Shaping a nanobody interface against a Ferrimonas polyhydroxyalkanoic acid system protein

A site that places oily side chains beside charged ones poses a problem of matching. A binder must displace water from the nonpolar surface without burying polar groups that have no partner. The target here, a polyhydroxyalkanoic acid system protein from Ferrimonas, presents such a site across its helices, strands and loops, and the binder is a nanobody of 116 residues. All structures and effects on binding described here are computed predictions, not measurements.

The target sequence is: MASIYIERLHQLEPQQLQTMVRDVAENLEQEYQLRFKFDGDDIQFRRSGARGELRALSDKVIISMELSMLFRPLAGSIHRAIEQRLDQLLD

The starting nanobody is: QLQLVESGGGLVQAGGSMRLSCAASGSVSGYAVGWHRQAPGKQRELVAAIFSGFTGYDDSVKGRFTISRDNTKNTVYLQMNSLKVEDTAVYYCARDPDDDDDKLYWGQGTQVTVSS

Folding the sequences together gives this model.
């Protein structure tokens, strides 16, 4: 089972954080067809072959995902793409 | 019902090249598509996958095989170069399912035989 784990510190205010988190979620849905739903301030992601979450904490965001089947050889590339997107949004 | 049809297999000399095609009856855009192979007496193994702009390969084929996609034709290709006898197998195309299903869609397979 391949996995993705990304943690980034941030200094966003709560409203800015929610805007950023929604932007990340919508990008992941559009690019990777990961359906999402909010669970409080956090997001659960789901599609066939991939499941994950975004945890929106006051000082950091954590993205974790489990990948199976056809996604296994792609995990490194997907990890880097998500990291780059987060870095763009967080400075 | 999504259908996947592989073609392009056959007999080739070691060191040769061959291109496989996987024609889908529906969209491959937005889905992961992979090539698997099954040699006699062995388990089916994933050799290459493509998703969005990402590609990935099993170590045994890196540098020799290239997966690509033509979304306008709903077709995924596997270019196989520097073929070895060990690449002999039935090659299967697979696409990940739509939402809420865990089973892959599979083609019927195409035989690749590499002779020494």
């Amino acid at each position: 089972m391949a996995s993705i784990y990304i943690e980034r510190l941030h200094q966003l205010e709560p409203q800015q954080l929610q805007t950023m988190v929604r932007d990340v979620a919508e990008n992941l849905e559009q690019e990777y067809q990961l359906r999402f739903k909010f669970d409080g301030d956090d997001i659960q992601f789901r599609r066939s072959g991939a499941r994950g979450e975004l945890r929106a904490l006051s000082d950091k965001v954590i993205i974790s995902m489990e990948l199976s089947m056809l996604f296994r050889p792609l995990a490194g590339s997907i990890h880097r793409a998500i990291e780059q997107r987060l870095d763009q949004l967080l400075d | 019902q999504l259908q996947l049809v592989e073609s392009g297999g056959g007999l080739v000399q070691a060191g040769g090249s061959m291109r496989l095609s996987c024609a889908a009856s529906g969209s491959v855009s937005g889905y992961a598509v992979g090539w698997h192979r099954q040699a006699p007496g062995k388990q089916r193994e994933l050799v290459a996958a493509i998703f969005s702009g990402f590609t990935g390969y099993d170590d045994s084929v890196k540098g020799r095989f290239t997966i690509s996609r033509d979304n306008t034709k709903n077709t995924v290709y596997l270019q196989m170069n520097s073929l070895k006898v060990e690449d002999t197998a039935v090659y299967y195309c697979a696409r990940d399912p739509d939402d809420d299903d865990d089973k892959l869609y599979w083609g019927q397979g195409t035989q690749v035989t590499v002779s020494s």

Residues are numbered sequentially along each chain, not by an antibody scheme. At the start, binder A32, L46, A49 and L104 gather around the target patch formed by L70, F71, P73 and L74. In the binder's second binding loop, CDR2, F51 and F54 rest against target Y32, while in CDR3, D96 and D100 form salt bridges with target R47 and R35, respectively. Every change is made in the binder, and each candidate is compared with the baseline, the best design up to that point.

The first candidate carries F54H in CDR2, and introducing it is predicted to raise binding greatly. Phenylalanine lies against target Y32, S77, I78 and A81. Histidine gives up A81 but keeps the rest and adds hydrogen bonds to target Y32 and S77, while binder S52 gains one to target E31. A ring with polar atoms probably suits a surface that mixes hydrocarbon with hydroxyl groups. This candidate becomes the baseline.

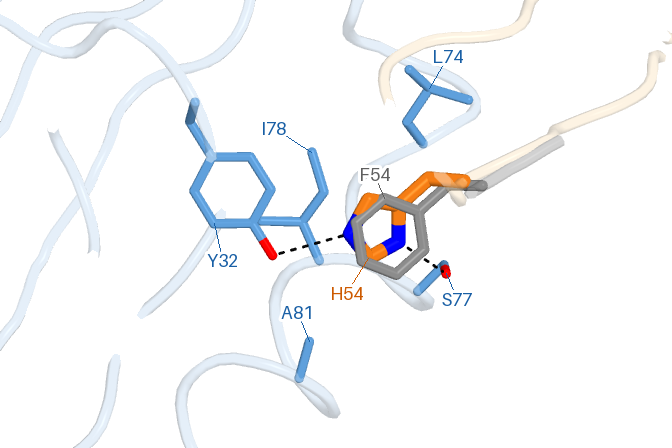
F54H beside target Y32, L74, S77, I78 and A81, with the old side chain in gray, the new one in orange and target residues in blue. Throughout, dashed lines are the polar contacts of just the one model drawn; the text goes by what most predictions agree on, which may be fewer bonds.

The next change is H54R, which, as far as predicted binding goes, is strongly detrimental. Arginine forms a salt bridge with target E31 and still touches Y32, but the histidine's hydrogen bonds and its packing on target S77 and I78 disappear, as does the bond from binder S52 to target E31. An ion pair apparently cannot replace a well-seated ring, and H54 stays.

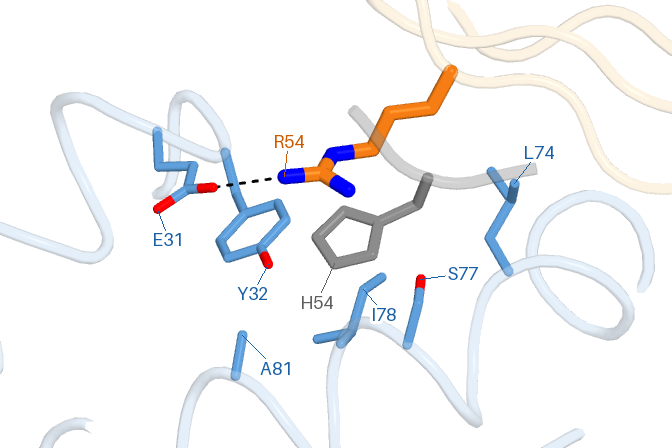
H54R among target E31, Y32, S77 and I78.

Another candidate combines G30Q in CDR1, G53R in CDR2 and D96L in CDR3, and its modelled binding strength is higher than the baseline's. The backbone hydrogen bond of binder position 30 moves from target R47 to Q33, and R53 pairs with target E31 where glycine has no lasting contact. Position 96 trades its salt bridge with target R47 for packing against target S48, M69, L70 and F71. Elsewhere, binder P97 and D98 gain backbone hydrogen bonds, while F51 loses some packing. Both the new charge pair and the covering of nonpolar surface are plausible contributors, but this comparison cannot separate them. All three changes are carried forward.

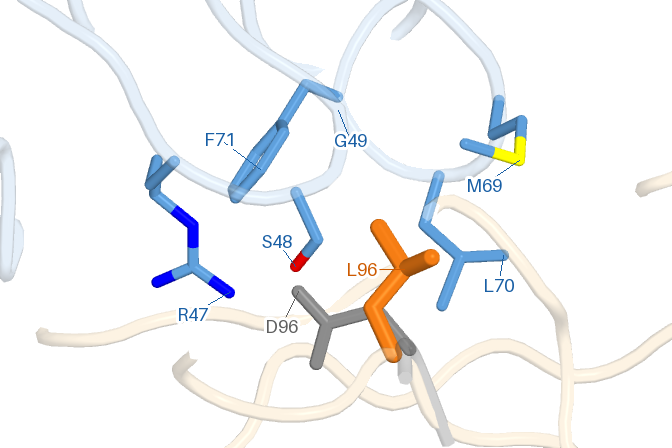
D96L beside target R47, S48, G49, M69, L70 and F71.

P97D, in CDR3, is expected to make the nanobody a tighter binder than the baseline. Proline and aspartate both make a backbone hydrogen bond to target R47, and the only new contact is between binder F51 and target Q33, so the contacts explain little. A negative charge near the target's arginines may help, as may release from proline's rigid ring. D97 joins the baseline.

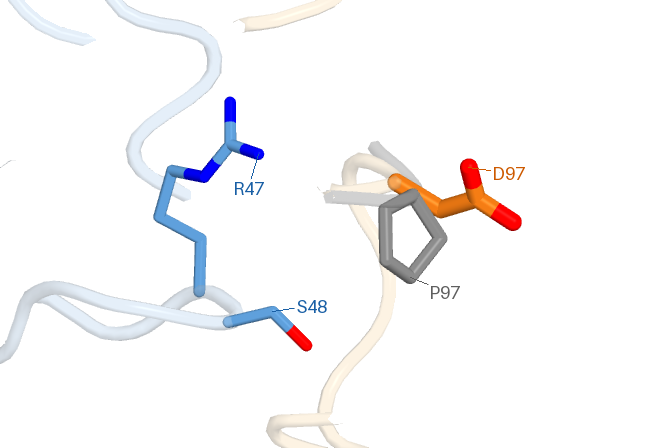
P97D next to target R47 and S48.

For L96P, the computed binding outcome relative to the baseline is a large loss. Leucine spans target S48, M69, L70 and F71, whereas proline reaches only L70. Binder Q30 and F51 also lose their contacts with target Q33, and binder A49 leaves target L70. Proline is probably too compact to fill this space, and it may distort the loop as well. The baseline keeps L96.

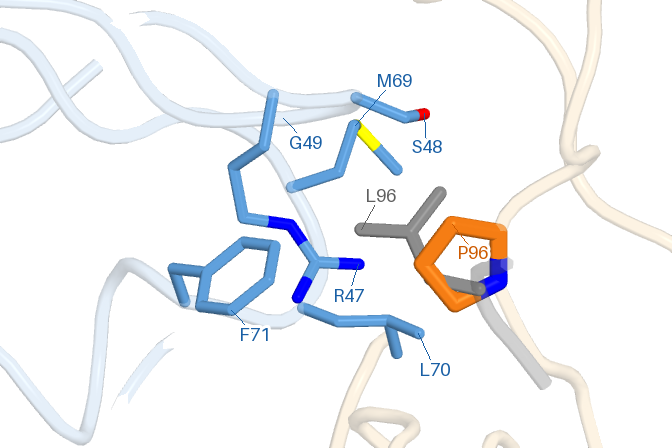
L96P with target S48, M69, L70 and F71.

The predicted outcome of D97Y is a less stable complex. Aspartate's backbone hydrogen bond to target R47 gives way to a glancing contact between tyrosine and target S48, and binder Q30, F51 and D98 all lose contacts with target Q33. The bulky neutral ring seems to unsettle its neighbors while finding little to pack against, and the change is dropped.

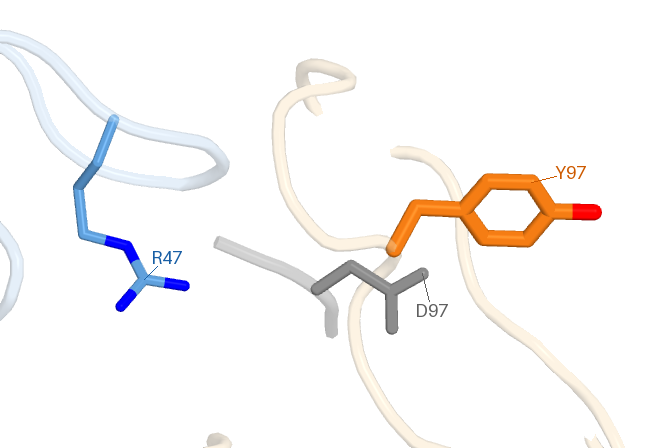
D97Y near target R47.

Introducing D102Y, farther along CDR3, is predicted to lower binding. Aspartate forms a salt bridge with target R51, hydrogen bonds to the backbone of target G49, uses its own backbone to bond with target S48, and rests on target M69. Tyrosine only grazes target M1 and M69, and binder D99 loses its backbone bond to target R35. A short carboxylate appears to fasten this part of the loop in a way the ring cannot. D102 is retained.

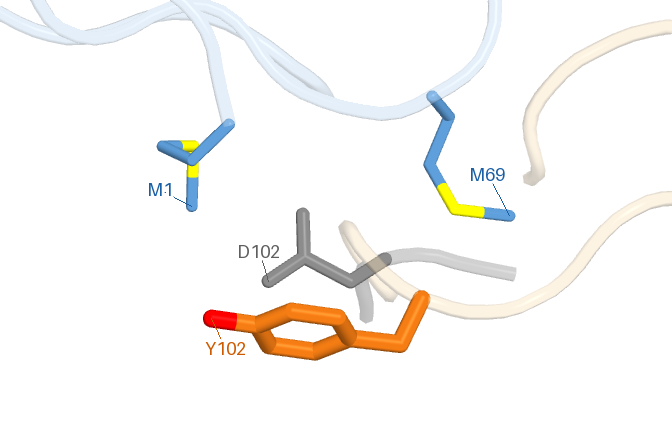
D102Y with target M1 and M69, the old binder superimposed on the new pose.

The CDR3 changes L96Q, D102H and K103M together are strongly detrimental to modelled binding. Glutamine hydrogen bonds to target R47 and the S48 backbone and still meets F71, but it abandons leucine's packing on target M69 and L70. Histidine lacks the polar network of D102 and merely brushes target M69, while position 103 is marginal as either lysine or methionine. The cost probably lies at positions 96 and 102, though its division is unknown. None of these changes is kept.

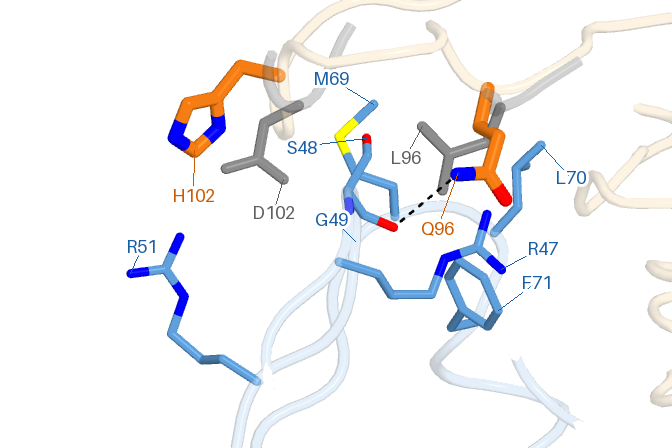
L96Q and D102H among target R47, S48, G49, R51, M69, L70 and F71.

Computed binding strength for the L96N candidate is far lower than for the baseline. Of leucine's partners, asparagine keeps only target F71, and binder L46 and A49 both come away from target L70. Asparagine is close to leucine in shape and lacks proline's backbone constraint, so the result suggests that nonpolar bulk matters here. Leucine remains.

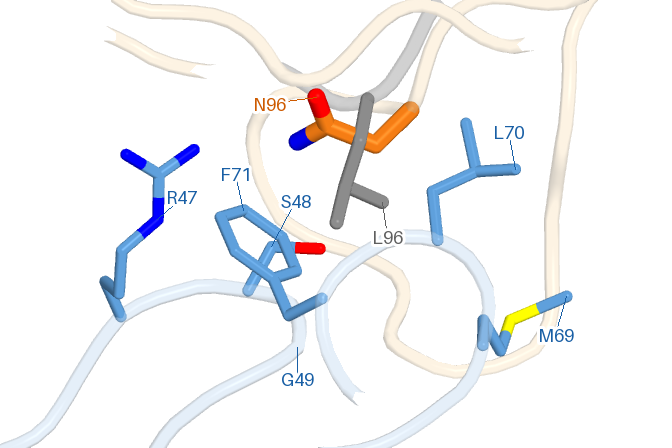
L96N beside target S48, M69, L70 and F71.

D101T, in CDR3, is expected to make the binder neither tighter nor looser. Both residues hydrogen bond to target S48 through their backbone, which needs no particular side chain. Nearby, binder D98 exchanges a backbone bond to target R35 for a salt bridge. The charge at position 101 thus seems dispensable, but with nothing gained the baseline stands.

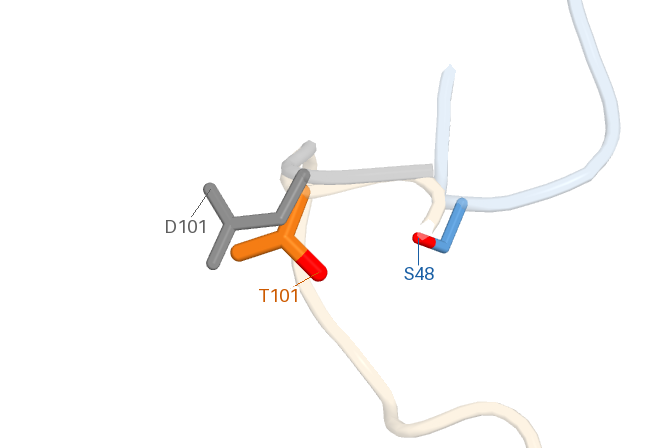
D101T next to target S48.

For Y57W, in CDR2, the predicted binding outcome against the baseline is a wash. Either ring only skims target P73, so the position probably lies too far toward the rim for a larger aromatic group to matter. Y57 stays.

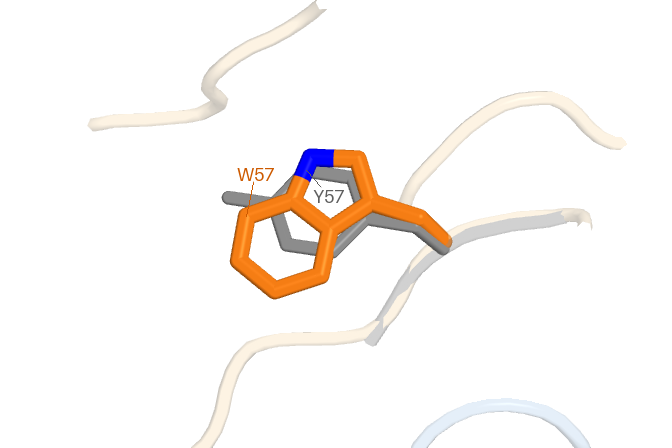
Y57W, with no target residue near enough to be drawn.

Taken together, Q30G in CDR1 with R53E and H54I in CDR2 destabilize the modelled complex. Glycine preserves the backbone hydrogen bond to target Q33. Glutamate, however, loses arginine's salt bridge with target E31, whose charge it now shares. Isoleucine packs against target L74, S77 and I78, but it loses target Y32 and its side chain cannot hydrogen bond. Either of the CDR2 changes could account for the decline, and the candidate is set aside.

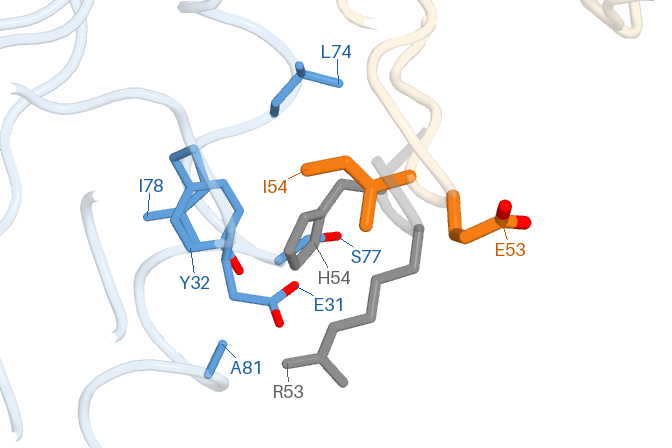
H54I and R53E with target E31, Y32, L74, S77 and I78.

Introducing Y57F in CDR2 with D97M and D100W in CDR3 is predicted to lower binding. Position 57 remains at the fringe of target P73, and the backbone bond of position 97 shifts from target R47 to S48. Tryptophan lies against target R46, R47 and R51, in place of aspartate's salt bridges with target R35 and R46. Removing negative charge beside these arginines is a likely cause, although no single change is isolated. The baseline is unchanged.

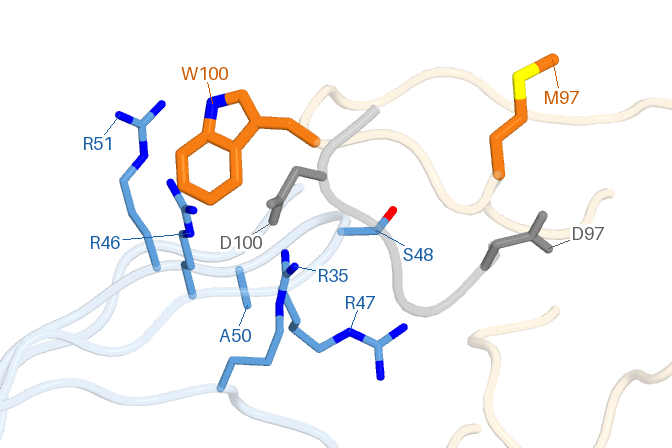
D100W and D97M among target R35, R46, R47, S48 and R51.

The next candidate joins G34I in CDR1, H54W in CDR2 and D100Y in CDR3, a combination that is severely detrimental to predicted binding. No reliable arrangement of the complex emerges, so new contacts cannot be described. In the baseline, binder G34 just reaches target L70, H54 bonds to target Y32 and S77, and D100 pairs with target R35 and R46. Each replacement is larger, so crowding is possible, along with the loss of charge pairing. None is adopted.

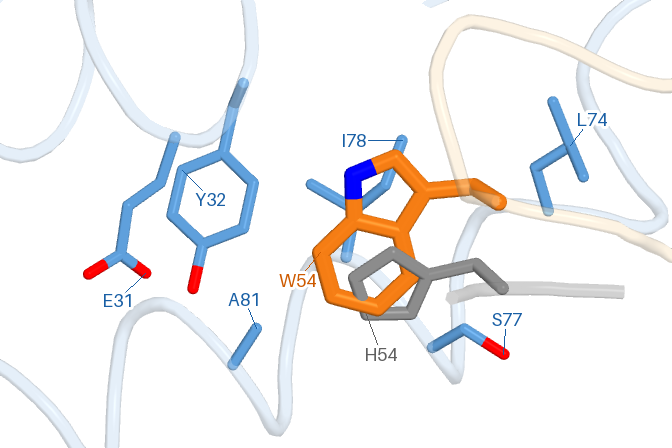
H54W with target E31, Y32, S77 and I78.

F51P, in CDR2, is expected to give a much looser binder than the baseline. Phenylalanine touches target Y32, Q33 and F71, while proline keeps F71 and picks up L74. Binder S52 makes new contacts with target E31, Y32 and Q33, but binder A32 leaves target F71 and binder A49 leaves target L74. The aromatic ring probably links separate parts of the site, and proline may also strain the backbone. F51 is kept.

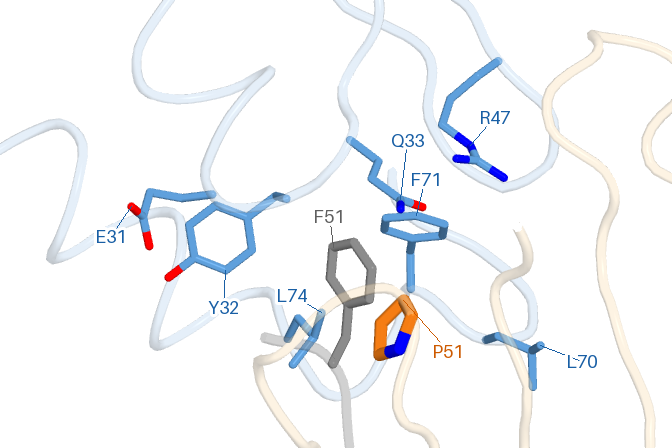
F51P among target Y32, Q33, F71 and L74.

Modelled binding strength for the H54Y candidate is about level with the baseline. Tyrosine keeps the hydrogen bond to target Y32, bonds to target E31 instead of S77, and extends its packing to target E31, L74 and A81. This fits the inference that a polar ring suits the position, although the broader contact brings no clear advantage. Histidine stays.

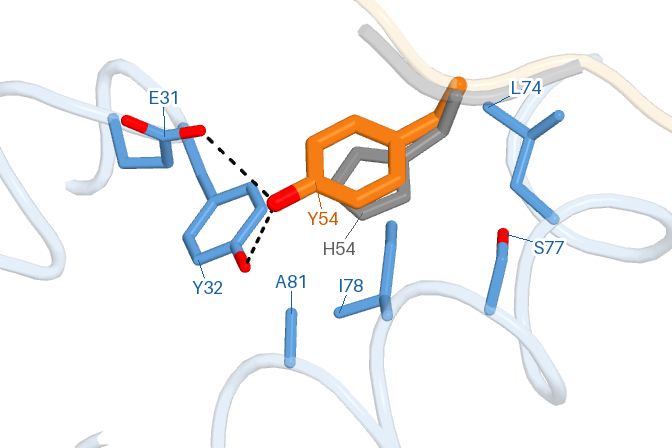
H54Y beside target E31, Y32, L74, S77, I78 and A81.

The best design overall carries G30Q, G53R, F54H, D96L and P97D. It is predicted to bind far better than the starting nanobody, and its interface is modelled with confidence.

Its sequence is: QLQLVESGGGLVQAGGSMRLSCAASGSVSQYAVGWHRQAPGKQRELVAAIFSRHTGYDDSVKGRFTISRDNTKNTVYLQMNSLKVEDTAVYYCARLDDDDDDKLYWGQGTQVTVSS

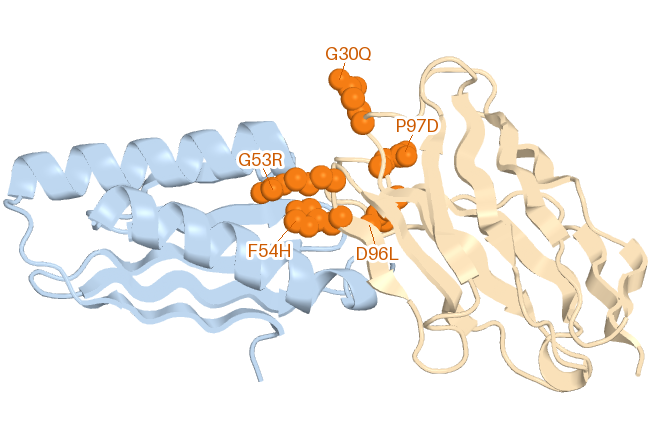
The whole final complex, with the target in pale blue, the binder in pale orange and the side chains that differ from the start as orange spheres.

Against this target, the predictions favor a nonpolar center with matched polar groups around it. In the center, they favor leucine at binder position 96 against target M69, L70 and F71, and phenylalanine at position 51 between target Y32 and F71, with binder A32, L46, A49 and L104 adding to the packing. Position 54 fares best with a ring that can hydrogen bond, either histidine or tyrosine. Arginine at position 53 complements target E31, though its benefit is never tested alone.

Facing the target's arginines, the predictions favor an acidic CDR3, with aspartate at positions 97 and 102 and, less certainly, 100. Positions 57 and 101 tolerate the single changes tried. The choices they disfavor are proline at 51 or 96, polar side chains at 96, arginine or a wholly nonpolar ring at 54, and bulky neutral groups in place of the aspartates at 97 and 102.